# Fitting a minibinder to POP5

How can a small protein cover a surface where oily side chains lie among charged ones? Burying nonpolar groups is favorable, but stripping water from a charge is costly unless a partner replaces it. That is the problem posed by this site on ribonuclease P/MRP protein subunit POP5 from Chlamydomonadales.

Target sequence: MVRLKNRYLLLEISWKDGKLDESYNDNVLLQALRDSVALNFGDFGLGSNLSSLQVKYYSPYTDVGIVRCATAEHERVVAALALMTDVRQRPAAVRVLRVAGTLATCKEAAVARSAEKLLRTRLGRQHQANAEQLHQQVSALEL

Starting 65-residue minibinder: MNFEDFSKEQLDELFEYFPQFRRLSEQAEAEGRPFDSEYIKSAVKEMSPEEQIEFFVLIELLKID

Predicted starting complex, target first:
Amino acid sequence: MVRLKNRYLLLEISWKDGKLDESYNDNVLLQALRDSVALNFGDFGLGSNLSSLQVKYYSPYTDVGIVRCATAEHERVVAALALMTDVRQRPAAVRVLRVAGTLATCKEAAVARSAEKLLRTRLGRQHQANAEQLHQQVSALEL
Amino acid sequence: MNFEDFSKEQLDELFEYFPQFRRLSEQAEAEGRPFDSEYIKSAVKEMSPEEQIEFFVLIELLKID
Repeated sequence: MVRLKNRYLLLEISWKDGKLDESYNDNVLLQALRDSVALNFGDFGLGSNLSSLQVKYYSPYTDVGIVRCATAEHERVVAALALMTDVRQRPAAVRVLRVAGTLATCKEAAVARSAEKLLRTRLGRQHQANAEQLHQQVSALEL
Repeated sequence: MNFEDFSKEQLDELFEYFPQFRRLSEQAEAEGRPFDSEYIKSAVKEMSPEEQIEFFVLIELLKID
């Protein structure tokens, strides 16, 4: 017996090309998800009450997203996300990182994941620059 | 945007990622100025483009309801 009406899915998109494309937003992801549901579960899957299916958040800078769906449908939606091979014909894989009963819990996890990804990007650039500087100093000494 | 609408927990998360905002909040208090959207907008304009993107990513996420 289901007590909560909705589930919140924390997801992450991995693009095959690894590129940033700012044209990707919550509406683009929602359409791709609806297409995956139709493809894998047919029109009867779409005939369920999908009015509660929403992309609450997506950022192309972190590729982190949040999907709300009805509790009764959430296993289908997780499967539809996992079966996606592209968004708008751009090759991608989608991974559901967490299933939460409230937006607040999902939001907290999304913030943690987003901050981790943003910090890792900064540290990668910083370490690369430092390594290049050190390499130049060593090369100058050997010449 | 008015940070008086954010919970203390949301502001603490923001300040942990952007410690410069904690310092700016303390500066605004010392100046007798509200730490409001106009103050924050000025501070964000002085950030690097990468920091501006990080700020908008996190603030938009904190604001969803």

All structures and outcomes here come from computational prediction, not measurement. Each variant is made from, and compared with, the best design so far, called the parent.

## 1. Ile53→Tyr

Q: Ile53, in the binder's fourth helix, rests against target Tyr61. Is Ile53→Tyr likely to harm binding?

A: Yes, it is predicted to be harmful, and Ile53 stays. No reliable bound arrangement emerges, perhaps because a rigid ring fits poorly beside target Tyr61.

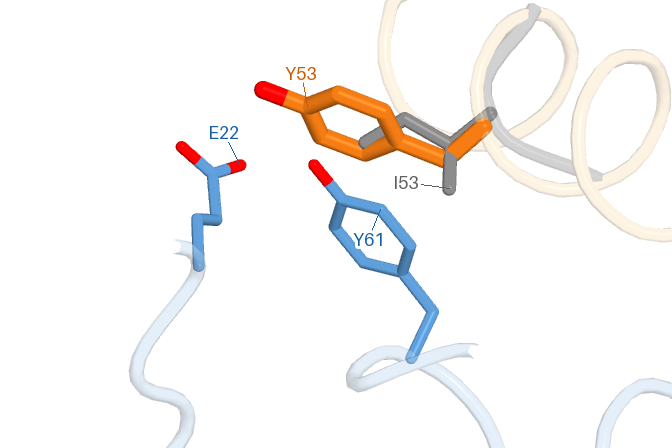
Ile53→Tyr on the parent's pose, with the old side chain gray, the new one orange, and target Glu22 and Tyr61 blue. Each close-up shows one of several predicted models, with close polar atoms joined by dashes; the description keeps to bonds found in a majority of the models.

## 2. Leu61→Trp

Q: In the same helix, Leu61 nestles against target Tyr57, Ala110 and Val111. Does Leu61→Trp affect binding?

A: It seems to: predicted binding weakens greatly, so the parent stands. The binder cannot be placed with confidence, suggesting that tryptophan's double ring overfills this space.

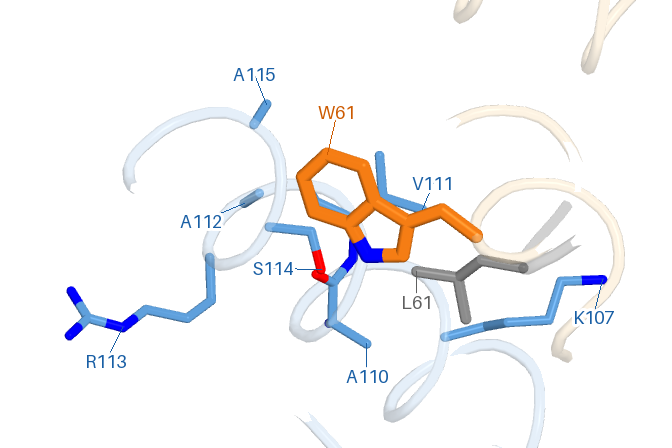
Leu61→Trp on the parent's pose, near target Lys107, Ala110, Val111 and Ser114.

## 3. Ile53→Lys

Q: Hypothetically, would Ile53→Lys, at the contact with target Tyr61, make binding worse or better?

A: Neither, by prediction, and Ile53 remains. The pose shifts, with lysine touching target Tyr61 and forming a salt bridge to target Glu22, while binder Leu62 meets target Val111. Lysine's flexible hydrocarbon stem may stand in for isoleucine where a ring cannot.

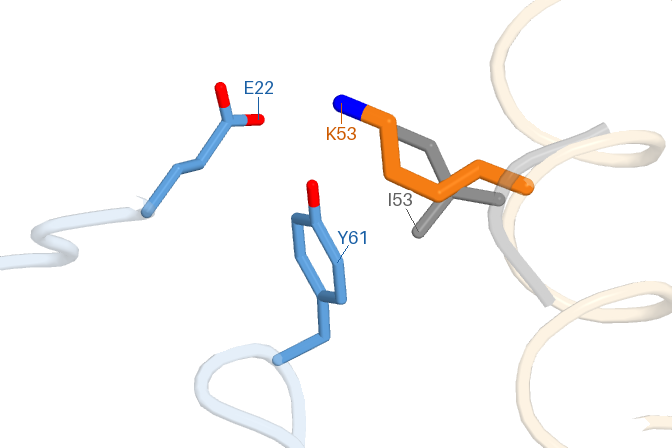
Ile53→Lys with target Glu22 and Tyr61.

## 4. Val57→Leu

Q: Binder Val57, in helix 4, contacts target Tyr61 and Leu118. Is Val57→Leu likely to be harmful?

A: Yes, weaker binding is expected, and valine stays. The variant's placement is uncertain; even one extra carbon may crowd this contact.

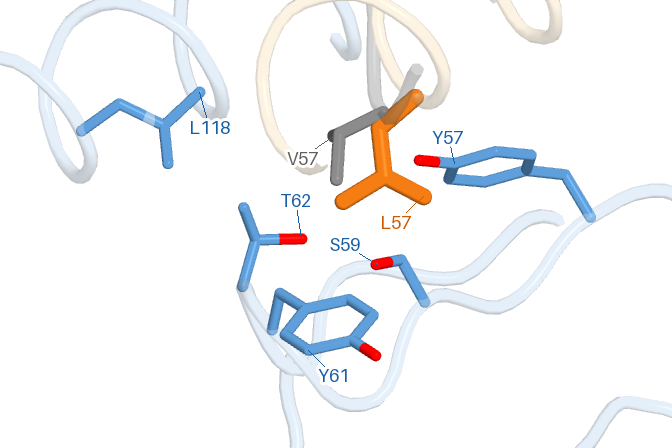
Val57→Leu on the parent's pose, near target Tyr61, Thr62 and Leu118.

## 5. Leu62→Tyr

Q: Late in helix 4, binder Leu62 makes a backbone hydrogen bond to target Lys107. Does Leu62→Tyr change binding?

A: Apparently so: modelled binding weakens, and leucine is retained. No dependable pose results, and the backbone bond alone does not explain this side-chain preference.

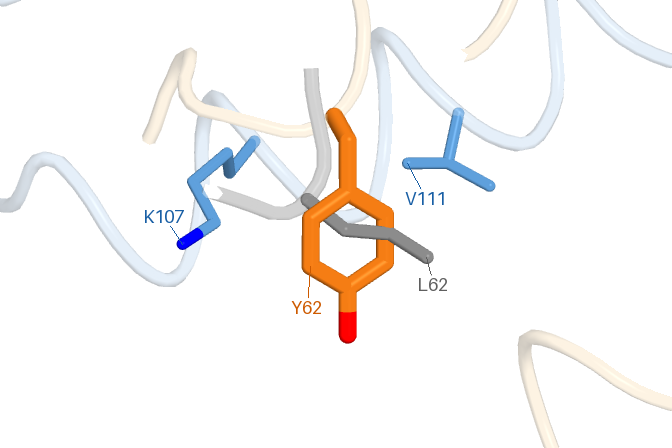
Leu62→Tyr on the parent's pose, beside target Lys107 and Val111.

## 6. Tyr17→Gln

Q: Tyr17, in the binder's first helix, covers target Ala115. Would Tyr17→Gln make binding worse or better?

A: Worse, in the prediction, so tyrosine stays. The complex is poorly defined, possibly because a polar amide cannot replace a broad ring over alanine.

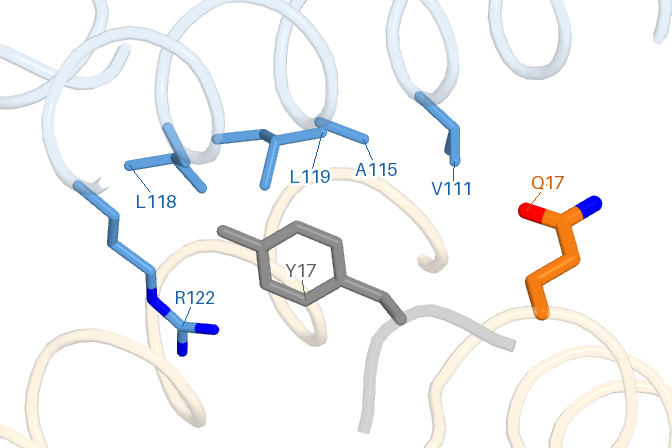
Tyr17→Gln on the parent's pose, near target Val111, Ala115 and Leu118.

## 7. Glu54→Trp and Ile64→Tyr

Q: Binder Glu54, in helix 4, touches target Leu118 and pairs with Arg122's charge. Ile64, in the binder's tail, lies against target Tyr57 and Lys107, with a backbone hydrogen bond to the latter. Are Glu54→Trp and Ile64→Tyr together likely to be harmful?

A: Yes, predicted binding falls sharply, and neither is kept. No trustworthy pose emerges. Added bulk or the lost salt bridge could be responsible, but the mutations cannot be judged separately.

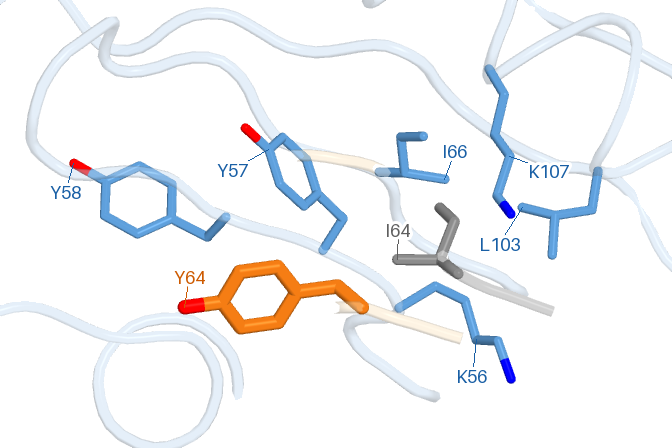
Ile64→Tyr with target Lys56, Tyr57, Leu103 and Lys107.

## 8. Glu51→Asp

Q: Binder Glu51, in helix 4, only grazes target Arg122. Does Glu51→Asp affect binding?

A: It doesn't appear to in the model, so Glu51 remains. Aspartate forms a salt bridge with target Arg122, and binder Val57 meets target Thr62. Competition from water may leave that bridge worth little.

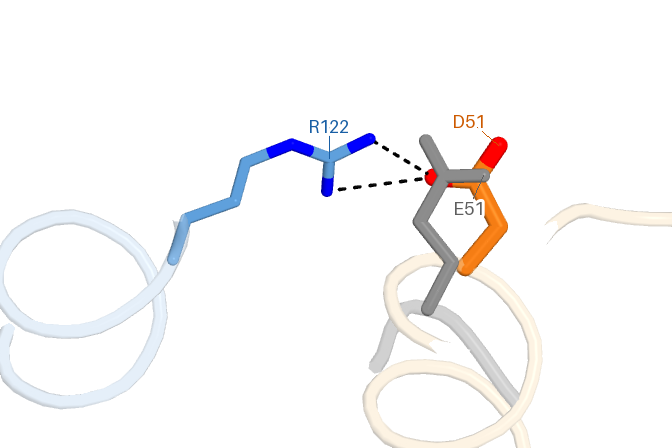
Glu51→Asp beside target Arg122, with the parent laid onto the variant's pose.

## 9. Glu50→Asp and Ile64→Phe

Q: Binder Glu50, in helix 4, brushes target Arg125, while binder Ile64 contacts target Tyr57 and Lys107. Would Glu50→Asp with Ile64→Phe make binding worse or better?

A: Far worse, by prediction, and both are dropped. The binder's position becomes uncertain. A ring at 64 is again a suspect, though never tested alone.

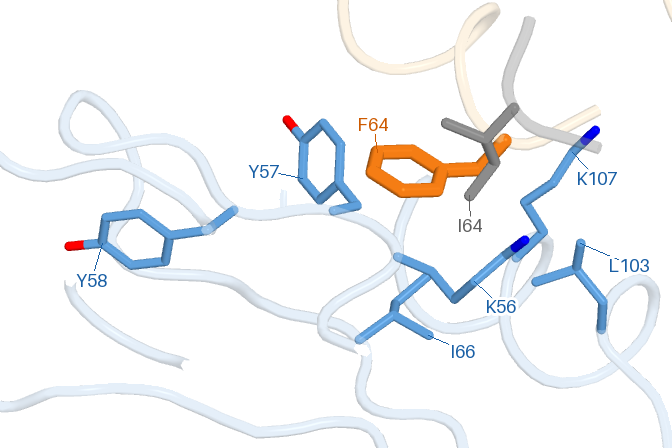
Ile64→Phe on the parent's pose, near target Tyr57, Leu103 and Lys107.

## 10. Tyr17→Glu

Q: Is Tyr17→Glu, which replaces the binder's ring over target Ala115, likely to be harmful?

A: Yes, computed binding weakens, and tyrosine stays. As with glutamine, no clear pose emerges, consistent with this patch preferring a large, mostly nonpolar partner.

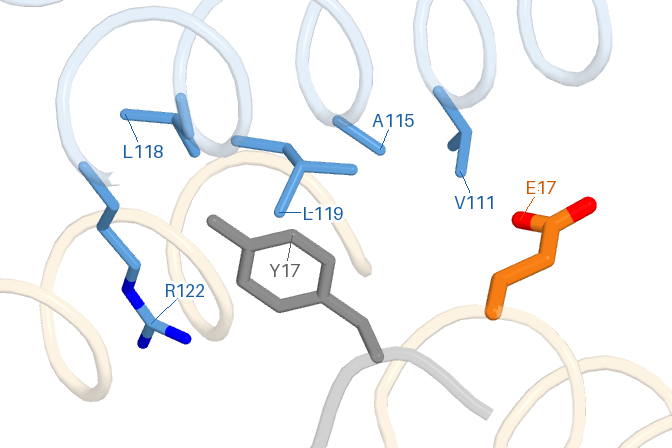
Tyr17→Glu on the parent's pose, near target Val111, Ala115 and Arg122.

## 11. Glu13→Ile and Pro49→Ile

Q: Binder Glu13, in helix 1, sits near the like charge of target Glu108; binder Pro49, in helix 4, has no consistent partner. Do Glu13→Ile and Pro49→Ile affect binding?

A: They seem to: predicted binding improves, and this variant becomes the parent. Ile13 meets target Val111, and Ile49 meets target Ala131 and Leu134. Binder Met1 reaches target Leu143, while binder Lys45 touches target His135 and hydrogen-bonds to Ser139. Relieved repulsion and added nonpolar burial may both contribute, but neither mutation is isolated.

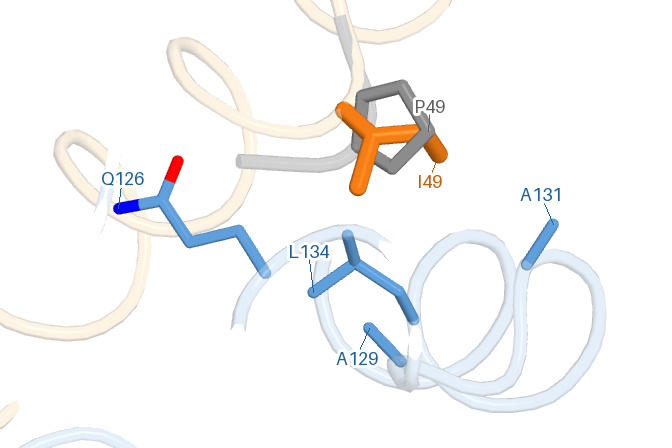
Pro49→Ile near target Ala131 and Leu134, with the earlier binder laid onto the new pose.

## 12. Asn2→Val and Gln10→Glu

Q: Binder Asn2, in the opening loop, skims target Leu143; binder Gln10, in helix 1, makes no lasting contact. Would Asn2→Val with Gln10→Glu make binding worse or better?

A: Neither, as modelled, so the parent stands. Val2 remains peripheral, and Glu10 forms a salt bridge with target Lys107. Any benefit may be offset as binder Met1, Tyr17 and Glu60 lose contact with target Leu143, Val111 and Tyr57, respectively.

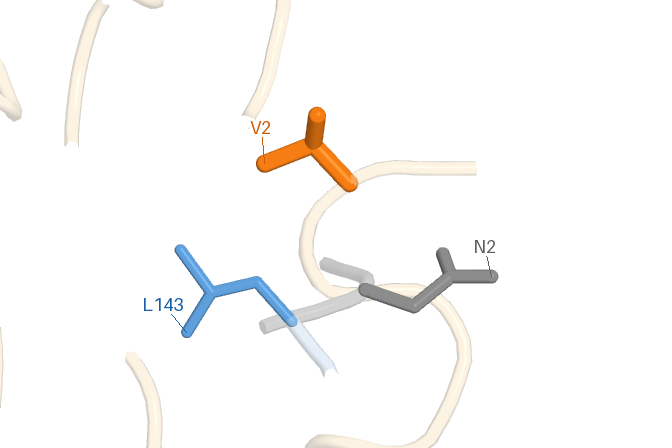
Asn2→Val beside target Leu143.

## 13. Asp65→Glu

Q: The binder's last residue, Asp65, makes a backbone hydrogen bond to target Lys56. Is Asp65→Glu likely to be harmful?

A: Yes, a large loss is predicted, and aspartate stays. No convincing complex emerges. Charge is conserved, and the backbone contact does not explain so strong an effect.

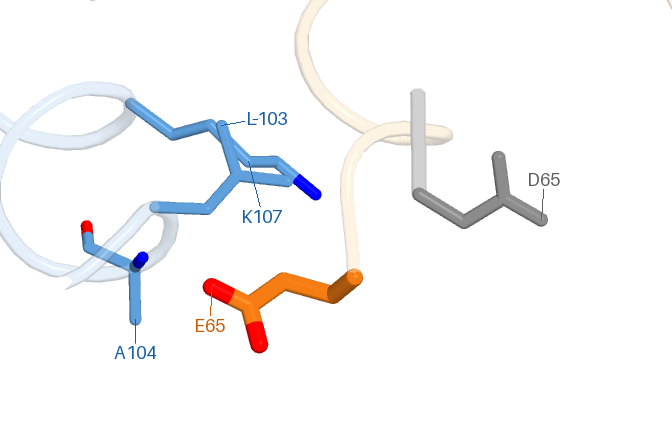
Asp65→Glu on the parent's pose, near target Leu103, Ala104 and Lys107.

## 14. Leu61→Ile

Q: Binder Leu61 touches target Tyr57, Ala110 and Val111. Does Leu61→Ile alter binding?

A: It seems to: computed binding improves, and the mutation is carried forward. Isoleucine keeps those partners and adds target Lys107. Binder Leu58 gains target Val111, and binder Ile64 gains target Lys56 and Leu103, although binder Met1 and Lys45 lose packing against target Leu143 and Ser139, respectively. Branching nearer the backbone probably improves the fit without tryptophan's bulk.

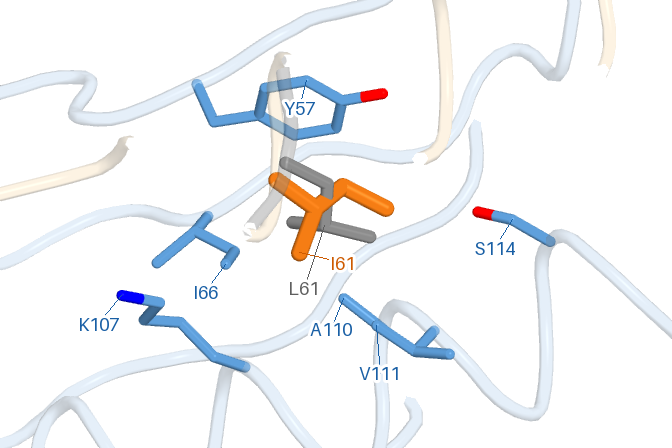
Leu61→Ile among target Tyr57, Lys107, Ala110 and Val111.

## 15. Asp5→Tyr

Q: Asp5, in the binder's opening loop, scarcely reaches target Leu143. Hypothetically, would Asp5→Tyr make binding worse or better?

A: Worse, by prediction, so Asp5 remains. Tyrosine does settle against target Leu143, which leaves the decline unexplained by contacts.

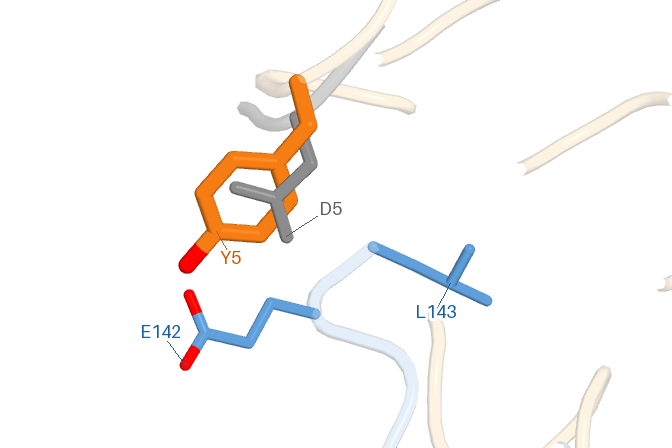
Asp5→Tyr with target Glu142 and Leu143.

## 16. Phe56→Leu

Q: Binder Phe56, in helix 4, lies against target Tyr61, Gln137 and Leu141. Is Phe56→Leu likely to be harmful?

A: No, it is predicted to be beneficial, and it joins the parent. Leucine keeps the same partners, though binder Val57 loses target Tyr61. A smaller side chain may fill this space with less strain.

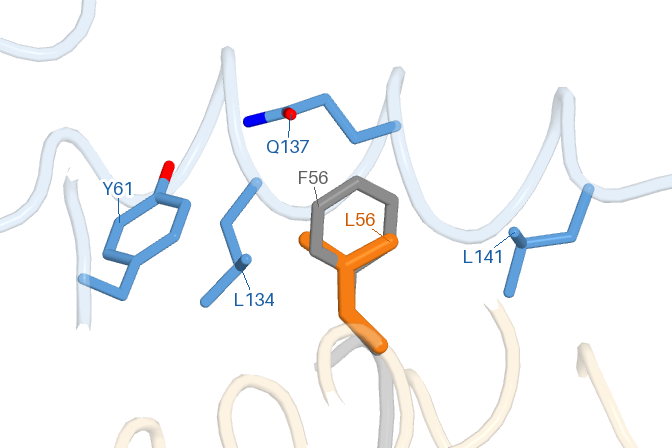
Phe56→Leu among target Tyr61, Leu134, Gln137 and Leu141.

## 17. Glu51→Asp

Q: Binder Glu51 now has no persistent target contact. Does Glu51→Asp affect binding in this parent?

A: It doesn't appear to: predicted binding is similar, and glutamate stays. Aspartate also finds no steady partner, which may explain the indifference, although binder Lys41 loses packing against target Leu141.

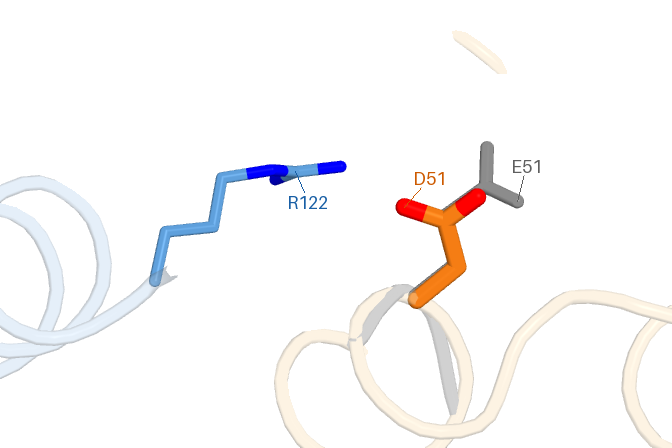
Glu51→Asp with target Arg122.

## 18. Ile59→Met

Q: Binder Ile59, in helix 4, touches target Leu141 and Leu143. Would Ile59→Met make binding worse or better?

A: Worse, as computed, so isoleucine is retained. Methionine keeps both partners, but binder Phe3 loses target Leu143. A flexible, unbranched chain may support the target's tail less firmly.

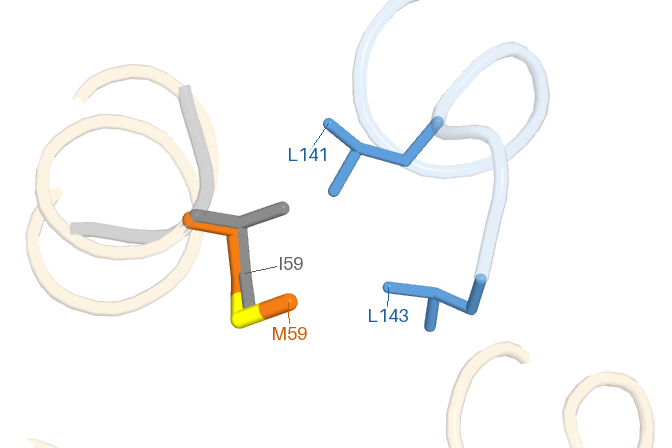
Ile59→Met beside target Leu141 and Leu143.

## 19. Glu54→Met

Q: Binder Glu54 rests on target Leu118. Is Glu54→Met likely to be harmful?

A: No, it is predicted to be neutral and is not adopted. Methionine contacts target Ala115, Leu118 and Leu119. Binder Ile49 and Ile53 gain target Gln126 and Leu118, respectively, and binder Glu50 pairs with target Arg122. These gains may be cancelled as binder Val57 and Lys63 lose packing against target Thr62 and Glu142.

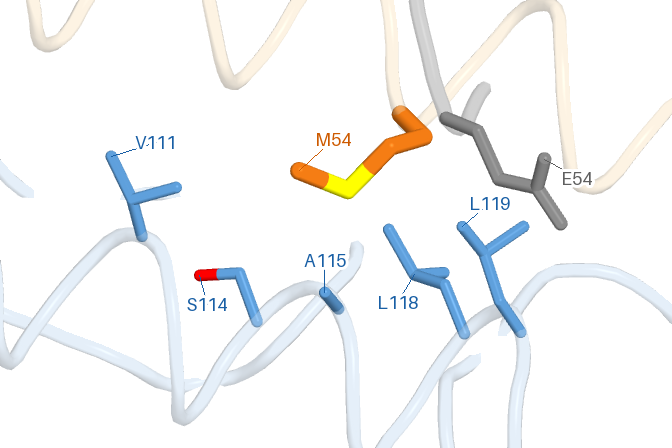
Glu54→Met near target Ala115, Leu118 and Leu119.

## What POP5 asks of a binder

The best design is variant 16, which carries Glu13→Ile, Pro49→Ile, Phe56→Leu and Leu61→Ile. It is predicted to bind far better than the start, with a confidently modelled interface.

Final sequence: MNFEDFSKEQLDILFEYFPQFRRLSEQAEAEGRPFDSEYIKSAVKEMSIEEQIEFLVLIEILKID

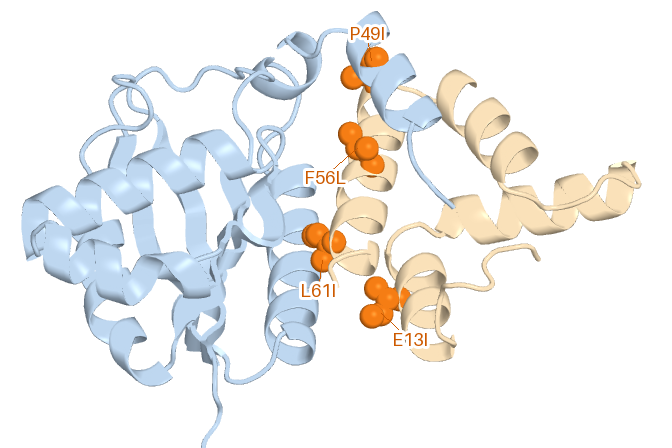
The final complex, with the target pale blue, the binder pale orange, and side chains that differ from the start as orange spheres.

The predictions favor a fourth helix lined with moderately sized, branched nonpolar side chains. Binder Ile61 fits against target Tyr57, Lys107, Ala110 and Val111; binder Ile53, Leu56 and Val57 gather around target Tyr61 and Thr62; and binder Ile59 supports target Leu141 and Leu143. Binder Lys41 and Lys45, in helix 3, add hydrogen bonds near the target's tail, though neither is varied.

They also favor binder Tyr17 over target Ala115, isoleucines at binder positions 13 and 49 as a pair, and an unchanged Leu62, Ile64 and Asp65 at the binder's end. They discourage aromatic rings at binder positions 53, 56, 61, 62 and possibly 64, glutamine or glutamate at 17, and longer side chains at 57, 59 or 65. Variants with added salt bridges bring no clear predicted gain, so close nonpolar fit appears to matter more here.